# Side-chain swaps in a minibinder against the P22 tailspike N-terminal region

The target was the N-terminal region of a bacteriophage P22 tailspike, from an uncultured Caudovirales phage.

Target sequence: MSALSVEPPYPAFADADGQPLEDGYIWIGTVNLNPITNPIVAYWDDALTITAVQPIRTSGGYPVYQGTPSRIYTNSDYSIQVQNKNATVVYTSLNGNAFPGSAGNLFANATGTGTQTVFSVAFVPSLIYINGVYQNQNTYTLAGGNVTFSQAPPFNSIIEFVF

Starting binder sequence: DEIDEEQFKILVRNAVIMWLQSEGYKNKSEEELLKIAEELVKAVLSDKEIKKRAKEIVEEYGIAGSIEALKKLFSEWFKNQ

The predicted pose of the binder on its target:
């Protein structure tokens, strides 16, 4: 018997600054196509009976149906675009199944100095890339809110922490 | 610049819905909002001047850049009707 995990009841979306996405827009479309011009039917219920009007709005980071935080359902793979209240893109995916859900903070970036090995992180990263190159997990350690690389990332490299 | 007519209609509909949502149509069910949106979309697509202006916006800004501009255009047009 496996342990039961405690999961949030509704997906939460964040803006580009990691704050709850307020008055955002969520567009759901055909996988591999722009969801704004290629919408699919999304639903508010798991029985797929209550269709959702798109764009789906957010409040306090949650998709909202009739003023209430709600979960979005589809009967297929999908593309997704998330925008802030000014219609600026926060997140997009041609296949929404590509990543585990997170509160809209898909990554954090840092810049390599060529000498610095210790980098502060707000959450434990699941994956780390340097200049797009996946870092084997035995090349760094995680402790006390820090990632410590066994070798300093190169000067001006882009370090991407995926949460 | 060469958005097809079907995608253009979708963008118009999206912008109208966004405008209705922003105007505090909070007391409307989603079904009622869609009914109003369909009427407004029909009006936009039937008027030569506003339709031309909307197409110019889409050609200038593309799909991702045009939604906010279309919402503003339609907001001004609907307020003057």
């Amino acid at each position: 018997m496996s342990a039961l995990s405690v999961e949030p009841p509704y997906p939460a979306f964040a803006d580009a600054d990691g704050q709850p996405l307020e008055d955002g827009y969520i567009w759901i479309g055909t996988v591999n196509l722009n969801p704004i011009t290629n919408p699919i039917v999304a639903y508010w219920d798991d029985a797929l009976t209550i269709t959702a009007v798109q764009p789906i709005r957010t409040s306090g980071g949650y998709p909202v149906y009739q003023g209430t935080p709600s979960r979005i359902y589809t009967n297929s793979d999908y593309s997704i675009q998330v925008q802030n209240k000014n219609a600026t893109v926060v997140y997009t995916s041609l296949n929404g199944n590509a990543f585990p859900g997170s509160a809209g903070n898909l990554f954090a970036n840092a810049t390599g100095t060529g000498t610095q090995t210790v980098f502060s992180v707000a959450f434990v990263p699941s994956l780390i890339y340097i200049n797009g190159v996946y870092q084997n997990q035995n090349t760094y350690t995680l402790a006390g809110g820090n990632v410590t690389f066994s070798q300093a990332p190169p000067f001006n490299s882009i370090i991407e922490f995926v949460f | 610049d060469e958005i097809d007519e079907e995608q253009f209609k979708i963008l118009v509909r999206n912008a109208v819905i966004m405008w209705l949502q922003s105007e505090g149509y909070k007391n409307k069910s989603e079904e009622e909002l869609l009914k109003i949106a369909e009427e407004l979309v029909k009006a936009v697509l039937s008027d030569k001047e506003i339709k031309k202006r909307a197409k110019e916006i889409v050609e200038e800004y593309g799909i991702a850049g045009s939604i906010e501009a279309l919402k503003k255009l339609f907001s001004e047009w609907f307020k003057n009707q």

All structures and changes in binding described here were computed, and none was measured.

## Helices 1 and 2 near target Val53 and Arg57

Trial 1 made the swap L33Q in binder helix 2 and ranked about level with the starting design, which remained the parent sequence. Leu33 had only grazed target Val53, and glutamine found no lasting contact. Elsewhere, binder Gln21 gained a backbone hydrogen bond with target Arg57, while binder Ile17 lost its packing against Val53 and binder Glu30 lost its hydrogen bonds to target Trp44 and the Val53 backbone. Binder Glu68 also came to rest against target Ala87, and the gains and losses may have offset one another.

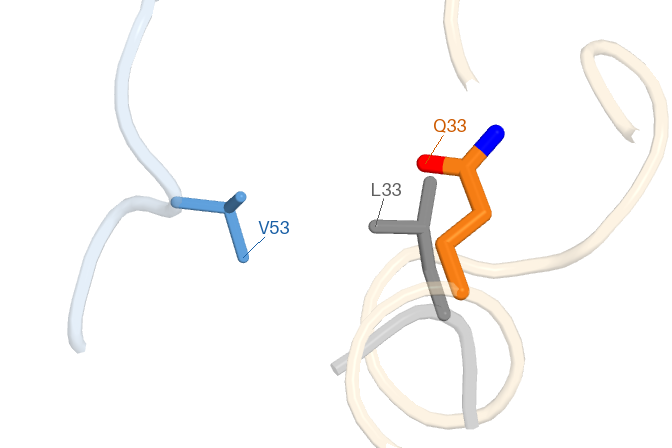
L33Q beside target Val53, with the old side chain in gray, the new one in orange and the target residue in blue. In every panel, a dashed line is a polar contact in that particular model; only those that persist from model to model count as bonds in the text.

Trial 2 tried L33P at the same position. It ranked worse than the parent sequence and was dropped. Proline made no lasting target contact, binder Glu68 again reached target Ala87, and binder Glu30 lost its hydrogen bond to target Trp44. Since that bond had also been lost with the tolerated glutamine, the likelier cause was proline's tendency to disrupt a helix.

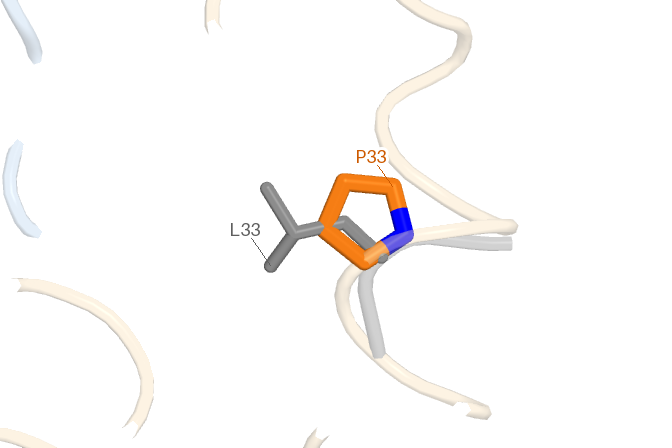
L33P, with the old binder laid onto the new pose and no target residue near enough to draw.

In trial 3, S22A in helix 1 was predicted to be tolerated without gain, so the parent sequence stood. Serine and alanine both merely brushed target Arg57, which suggested that the hydroxyl contributed little.

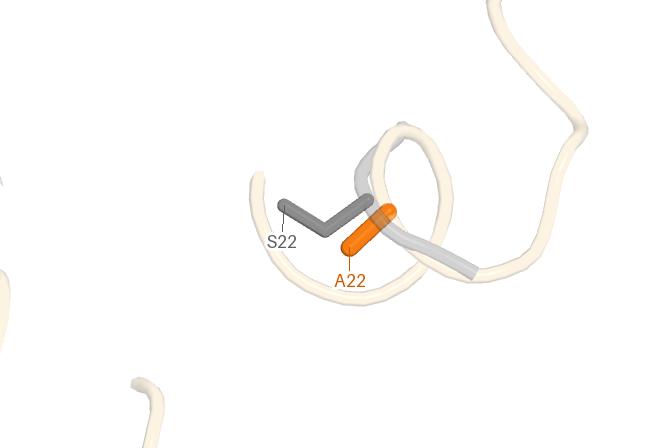
S22A, with the old binder overlaid on the new pose and no target residue in drawing range.

## Contacts around target Trp27, Pro39 and Trp44

Trial 4 introduced N14Y in helix 1, which was predicted to destabilize the complex greatly and was discarded. Binder Asn14 had lain against target Trp27 and formed a hydrogen bond to the backbone of target Ile36. With tyrosine, the binder could not be placed reliably on the target. The large ring probably had too little room between the helix and the target surface.

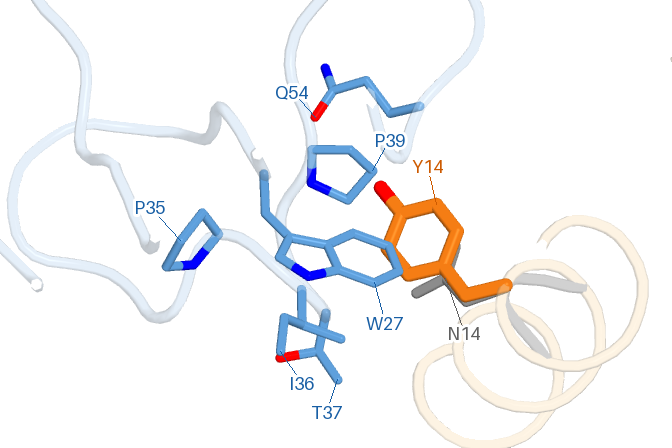
N14Y laid onto the earlier pose, among target residues including Trp27, Ile36, Thr37 and Pro39.

Trial 5 tested I10F, one helical turn away. It ranked far worse than the parent sequence and was not kept. Binder Ile10 had nestled against Thr37 and Pro39 in a target loop, whereas the phenylalanine variant had no dependable binding arrangement. Both side chains are hydrophobic, so size or shape was the probable obstacle.

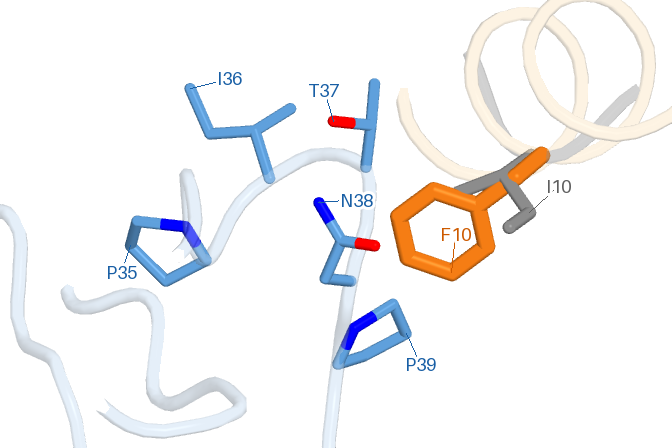
I10F laid onto the earlier pose, beside target residues Pro35 to Pro39.

In trial 6, E30K in helix 2 was predicted to be severely damaging, and glutamate stayed. Binder Glu30 had formed hydrogen bonds to target Trp44 and the Val53 backbone while resting against target Val53 and Tyr65. No trustworthy complex emerged with lysine. A carboxylate can accept hydrogen bonds from indole and backbone NH groups and lysine's ammonium group cannot, which plausibly explained the result.

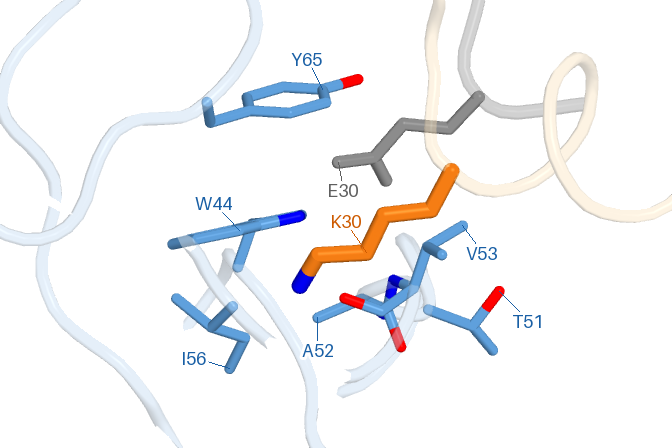
E30K laid onto the earlier pose, with target residues including Trp44, Val53 and Tyr65.

Trial 7 returned to helix 1 with N14F, which was far inferior to the parent sequence by the score and was set aside. Where asparagine had met target Trp27 and Ile36, phenylalanine left the binder's placement uncertain. Phenylalanine lacks tyrosine's hydroxyl, so their shared outcome pointed to the bulk of the ring.

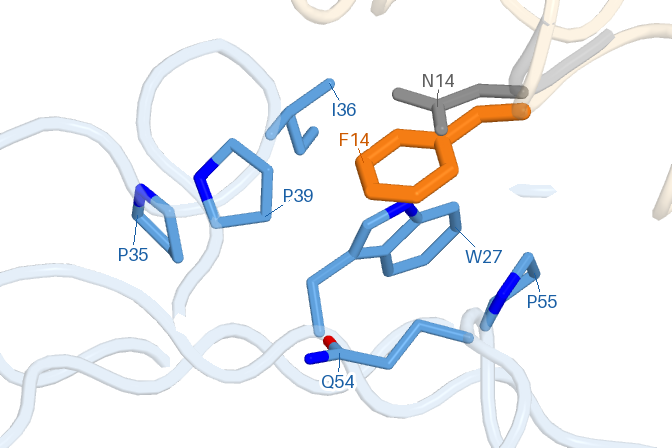
N14F among target residues including Trp27, Ile36, Gln54 and Pro55.

Trial 8 made N14G, which was predicted to stabilize the complex and became the parent sequence. Glycine gave up the hydrogen bond to the target Ile36 backbone and only skimmed target Trp27 and Pro55. On binder helix 4, however, Ile67 gained packing against target Trp27, and Glu68 against target Ala87. Glycine usually costs helix stability, but removing the side chain may have let the surrounding surfaces settle together. A crowded site would fit all three swaps tried at position 14.

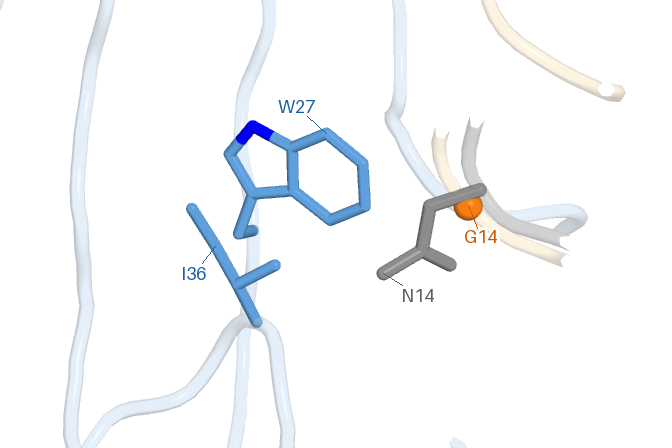
N14G next to target Trp27 and Ile36.

## Helices 4 and 1 around target Ile36

In trial 9, A64N in helix 4 ranked better and was carried forward with Gly14. Alanine had scarcely reached target Asn34, whereas asparagine formed hydrogen bonds to both Asn34 and target Gln81. An amide can donate and accept hydrogen bonds, which probably suited these two amide partners. Nearby, binder Ile63 gained packing against target Ile36, and binder Leu11 loosened its contact with target Thr37.

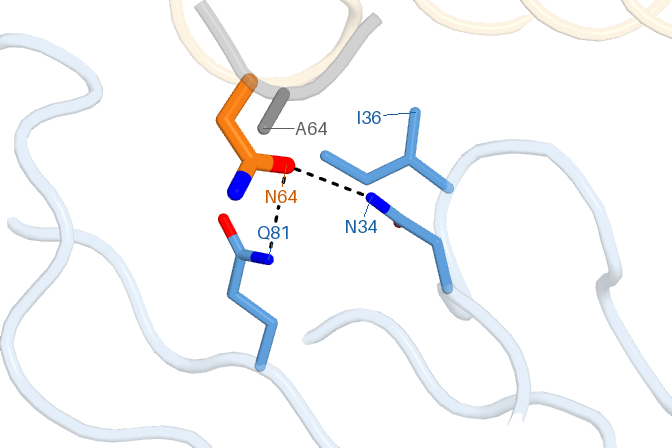
A64N with target Asn34, Ile36 and Gln81.

Trial 10 combined swaps in helices 1 and 4, Q21E/I67L. The pair was predicted to be neutral, and the parent sequence was unchanged. Binder Glu21 still lay against target Arg57 but lacked glutamine's hydrogen bond to the backbone of target Pro55, as expected when a charged carboxylate has no hydrogen to offer a carbonyl. Binder Leu67 contacted both target Trp27 and Ile36, where Ile67 in the parent sequence had packed only against Trp27. Binder Ser22 also gained a hydrogen bond to target Tyr25. This trial alone could not separate the effects of the two swaps.

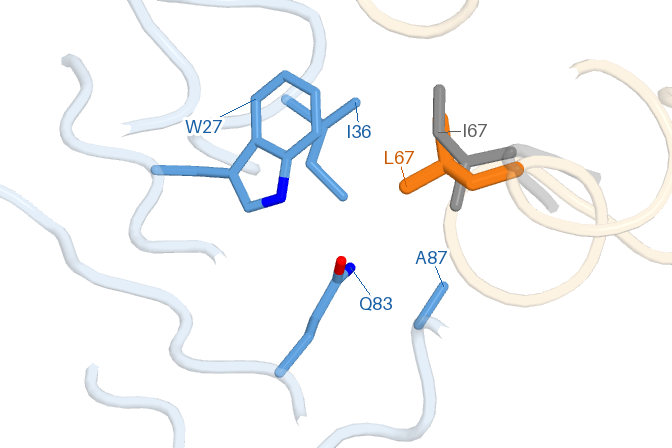
The I67L swap of the pair, with target Trp27, Ile36, Gln83 and Ala87.

Trial 11 placed L11D in helix 1. It ranked far worse than the parent sequence and was discarded. Binder Leu11 had been only lightly in touch with target Ile36 and Thr37, yet the aspartate variant yielded no reliable complex. Those slight contacts did not explain so large a drop. A charge may have been costly beside hydrophobic Ile36, or leucine may have supported the binder's own fold.

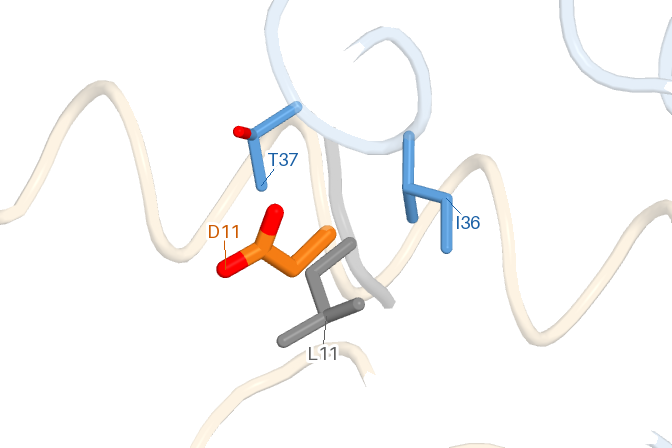
L11D laid onto the earlier pose, near target Ile36 and Thr37.

Trial 12 made I67L alone, which was predicted to be advantageous and joined the parent sequence. Leucine again kept the contact with target Trp27 and added target Ile36. It has the same size as isoleucine but branches farther from the backbone, a shape that apparently bridged the two hydrophobic residues better. By comparison, Q21E had probably cancelled this benefit in trial 10, even with positively charged Arg57 beside it.

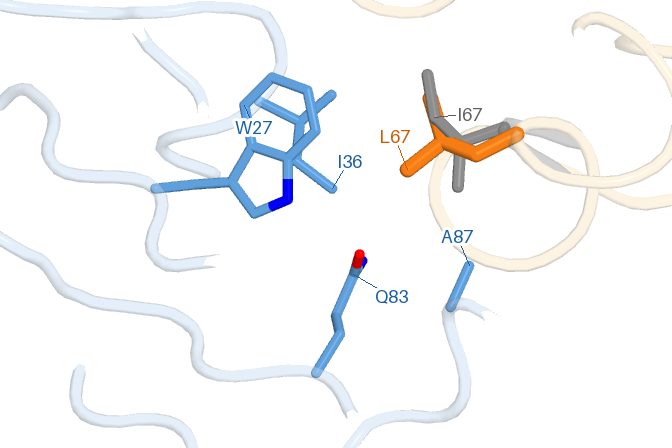
I67L with target Trp27, Ile36, Gln83 and Ala87.

Trial 13 paired two helix 4 swaps, I63V/E68M. The variant was superior by the score, and both entered the parent sequence. Binder Val63 retained isoleucine's contacts with target Ile36 and Thr37. Binder Met68 settled against target Asn86 and Ala87, which Glu68 had by then only brushed. Methionine's flexible, nonpolar chain offered a plausible reason for the gain, but neither swap was tried alone, so neither could be credited.

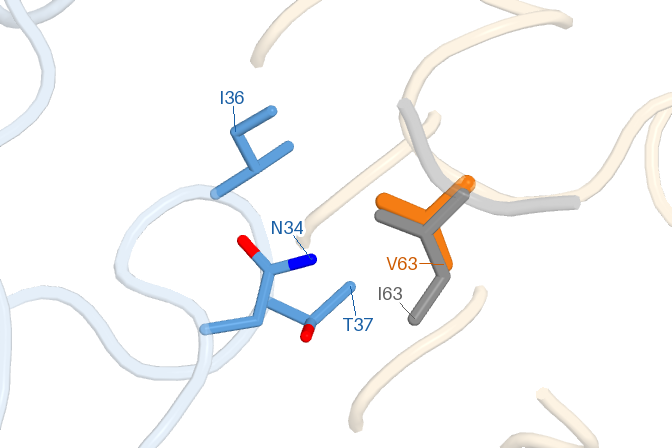
The I63V swap of the pair, with target Asn34, Ile36 and Thr37.

## The binder's N-terminus and helix 1 near target Pro55

In trial 14, D1S ranked about the same as the parent sequence and was not adopted. Neither aspartate nor serine in the binder's N-terminal loop held a contact with the target, consistent with a position outside the interface.

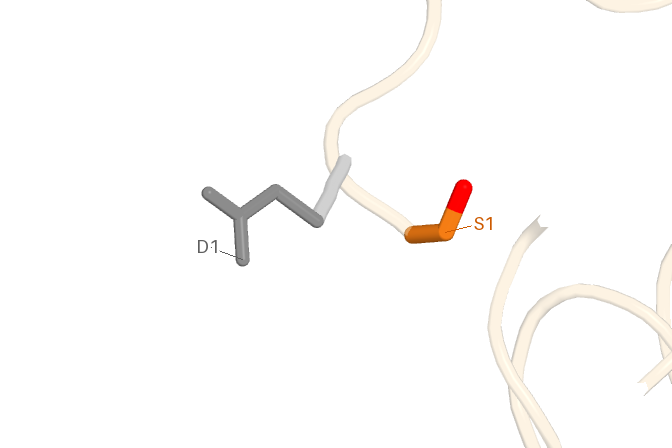
D1S, with the old binder laid onto the new pose and no target residue close enough to show.

Trial 15 made I17V in helix 1, which was predicted to be tolerated but brought no advantage, so isoleucine stayed. Both side chains rested against target Val53 and Pro55. Valine's smaller branched surface was apparently enough for this patch.

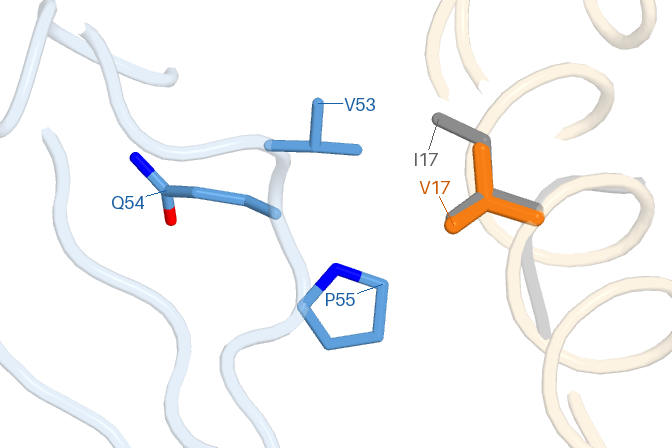
I17V beside target Val53, Gln54 and Pro55.

## The interface as a whole

The best design came from trial 13. It carried N14G/I63V/A64N/I67L/E68M, ranked far better than the start and had a confidently predicted interface.

Final binder sequence: DEIDEEQFKILVRGAVIMWLQSEGYKNKSEEELLKIAEELVKAVLSDKEIKKRAKEIVEEYGVNGSLMALKKLFSEWFKNQ

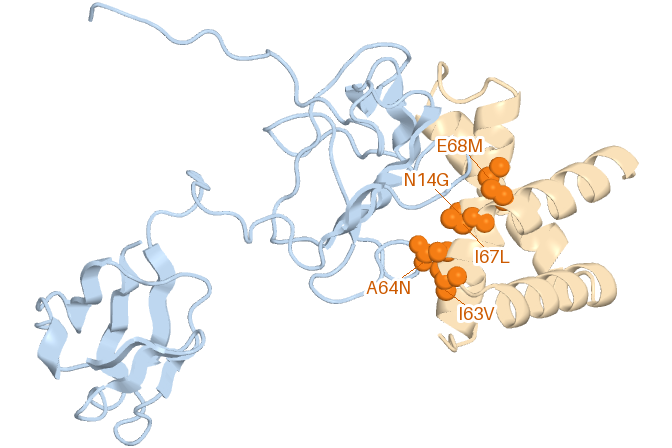
The whole final complex, with the target in pale blue, the binder in pale orange and the side chains that differ from the start as orange spheres.

The predictions favored a closely fitted nonpolar surface. On binder helix 1, Ile10 covered target Thr37 and Pro39, isoleucine or valine at position 17 covered Val53 and Pro55, and Met18, which was never varied, met Tyr25, Trp27 and Pro55. On helix 4, they favored Leu67 across target Trp27 and Ile36, along with the pair of Val63 against Ile36 and Thr37 and Met68 against Asn86 and Ala87. Glycine was the best of the residues tried at binder position 14.

They also favored polar groups matched to their partners: binder Glu30 accepting hydrogen bonds from target Trp44 and the Val53 backbone, binder Gln21 donating one to the target Pro55 backbone, and binder Asn64 pairing with target Asn34 and Gln81. Binder positions 1, 22 and 33 tolerated serine, alanine and glutamine respectively. The predictions argued against aromatic rings at binder positions 10 and 14, aspartate at 11, lysine at 30, proline at 33 and, by inference, glutamate at 21.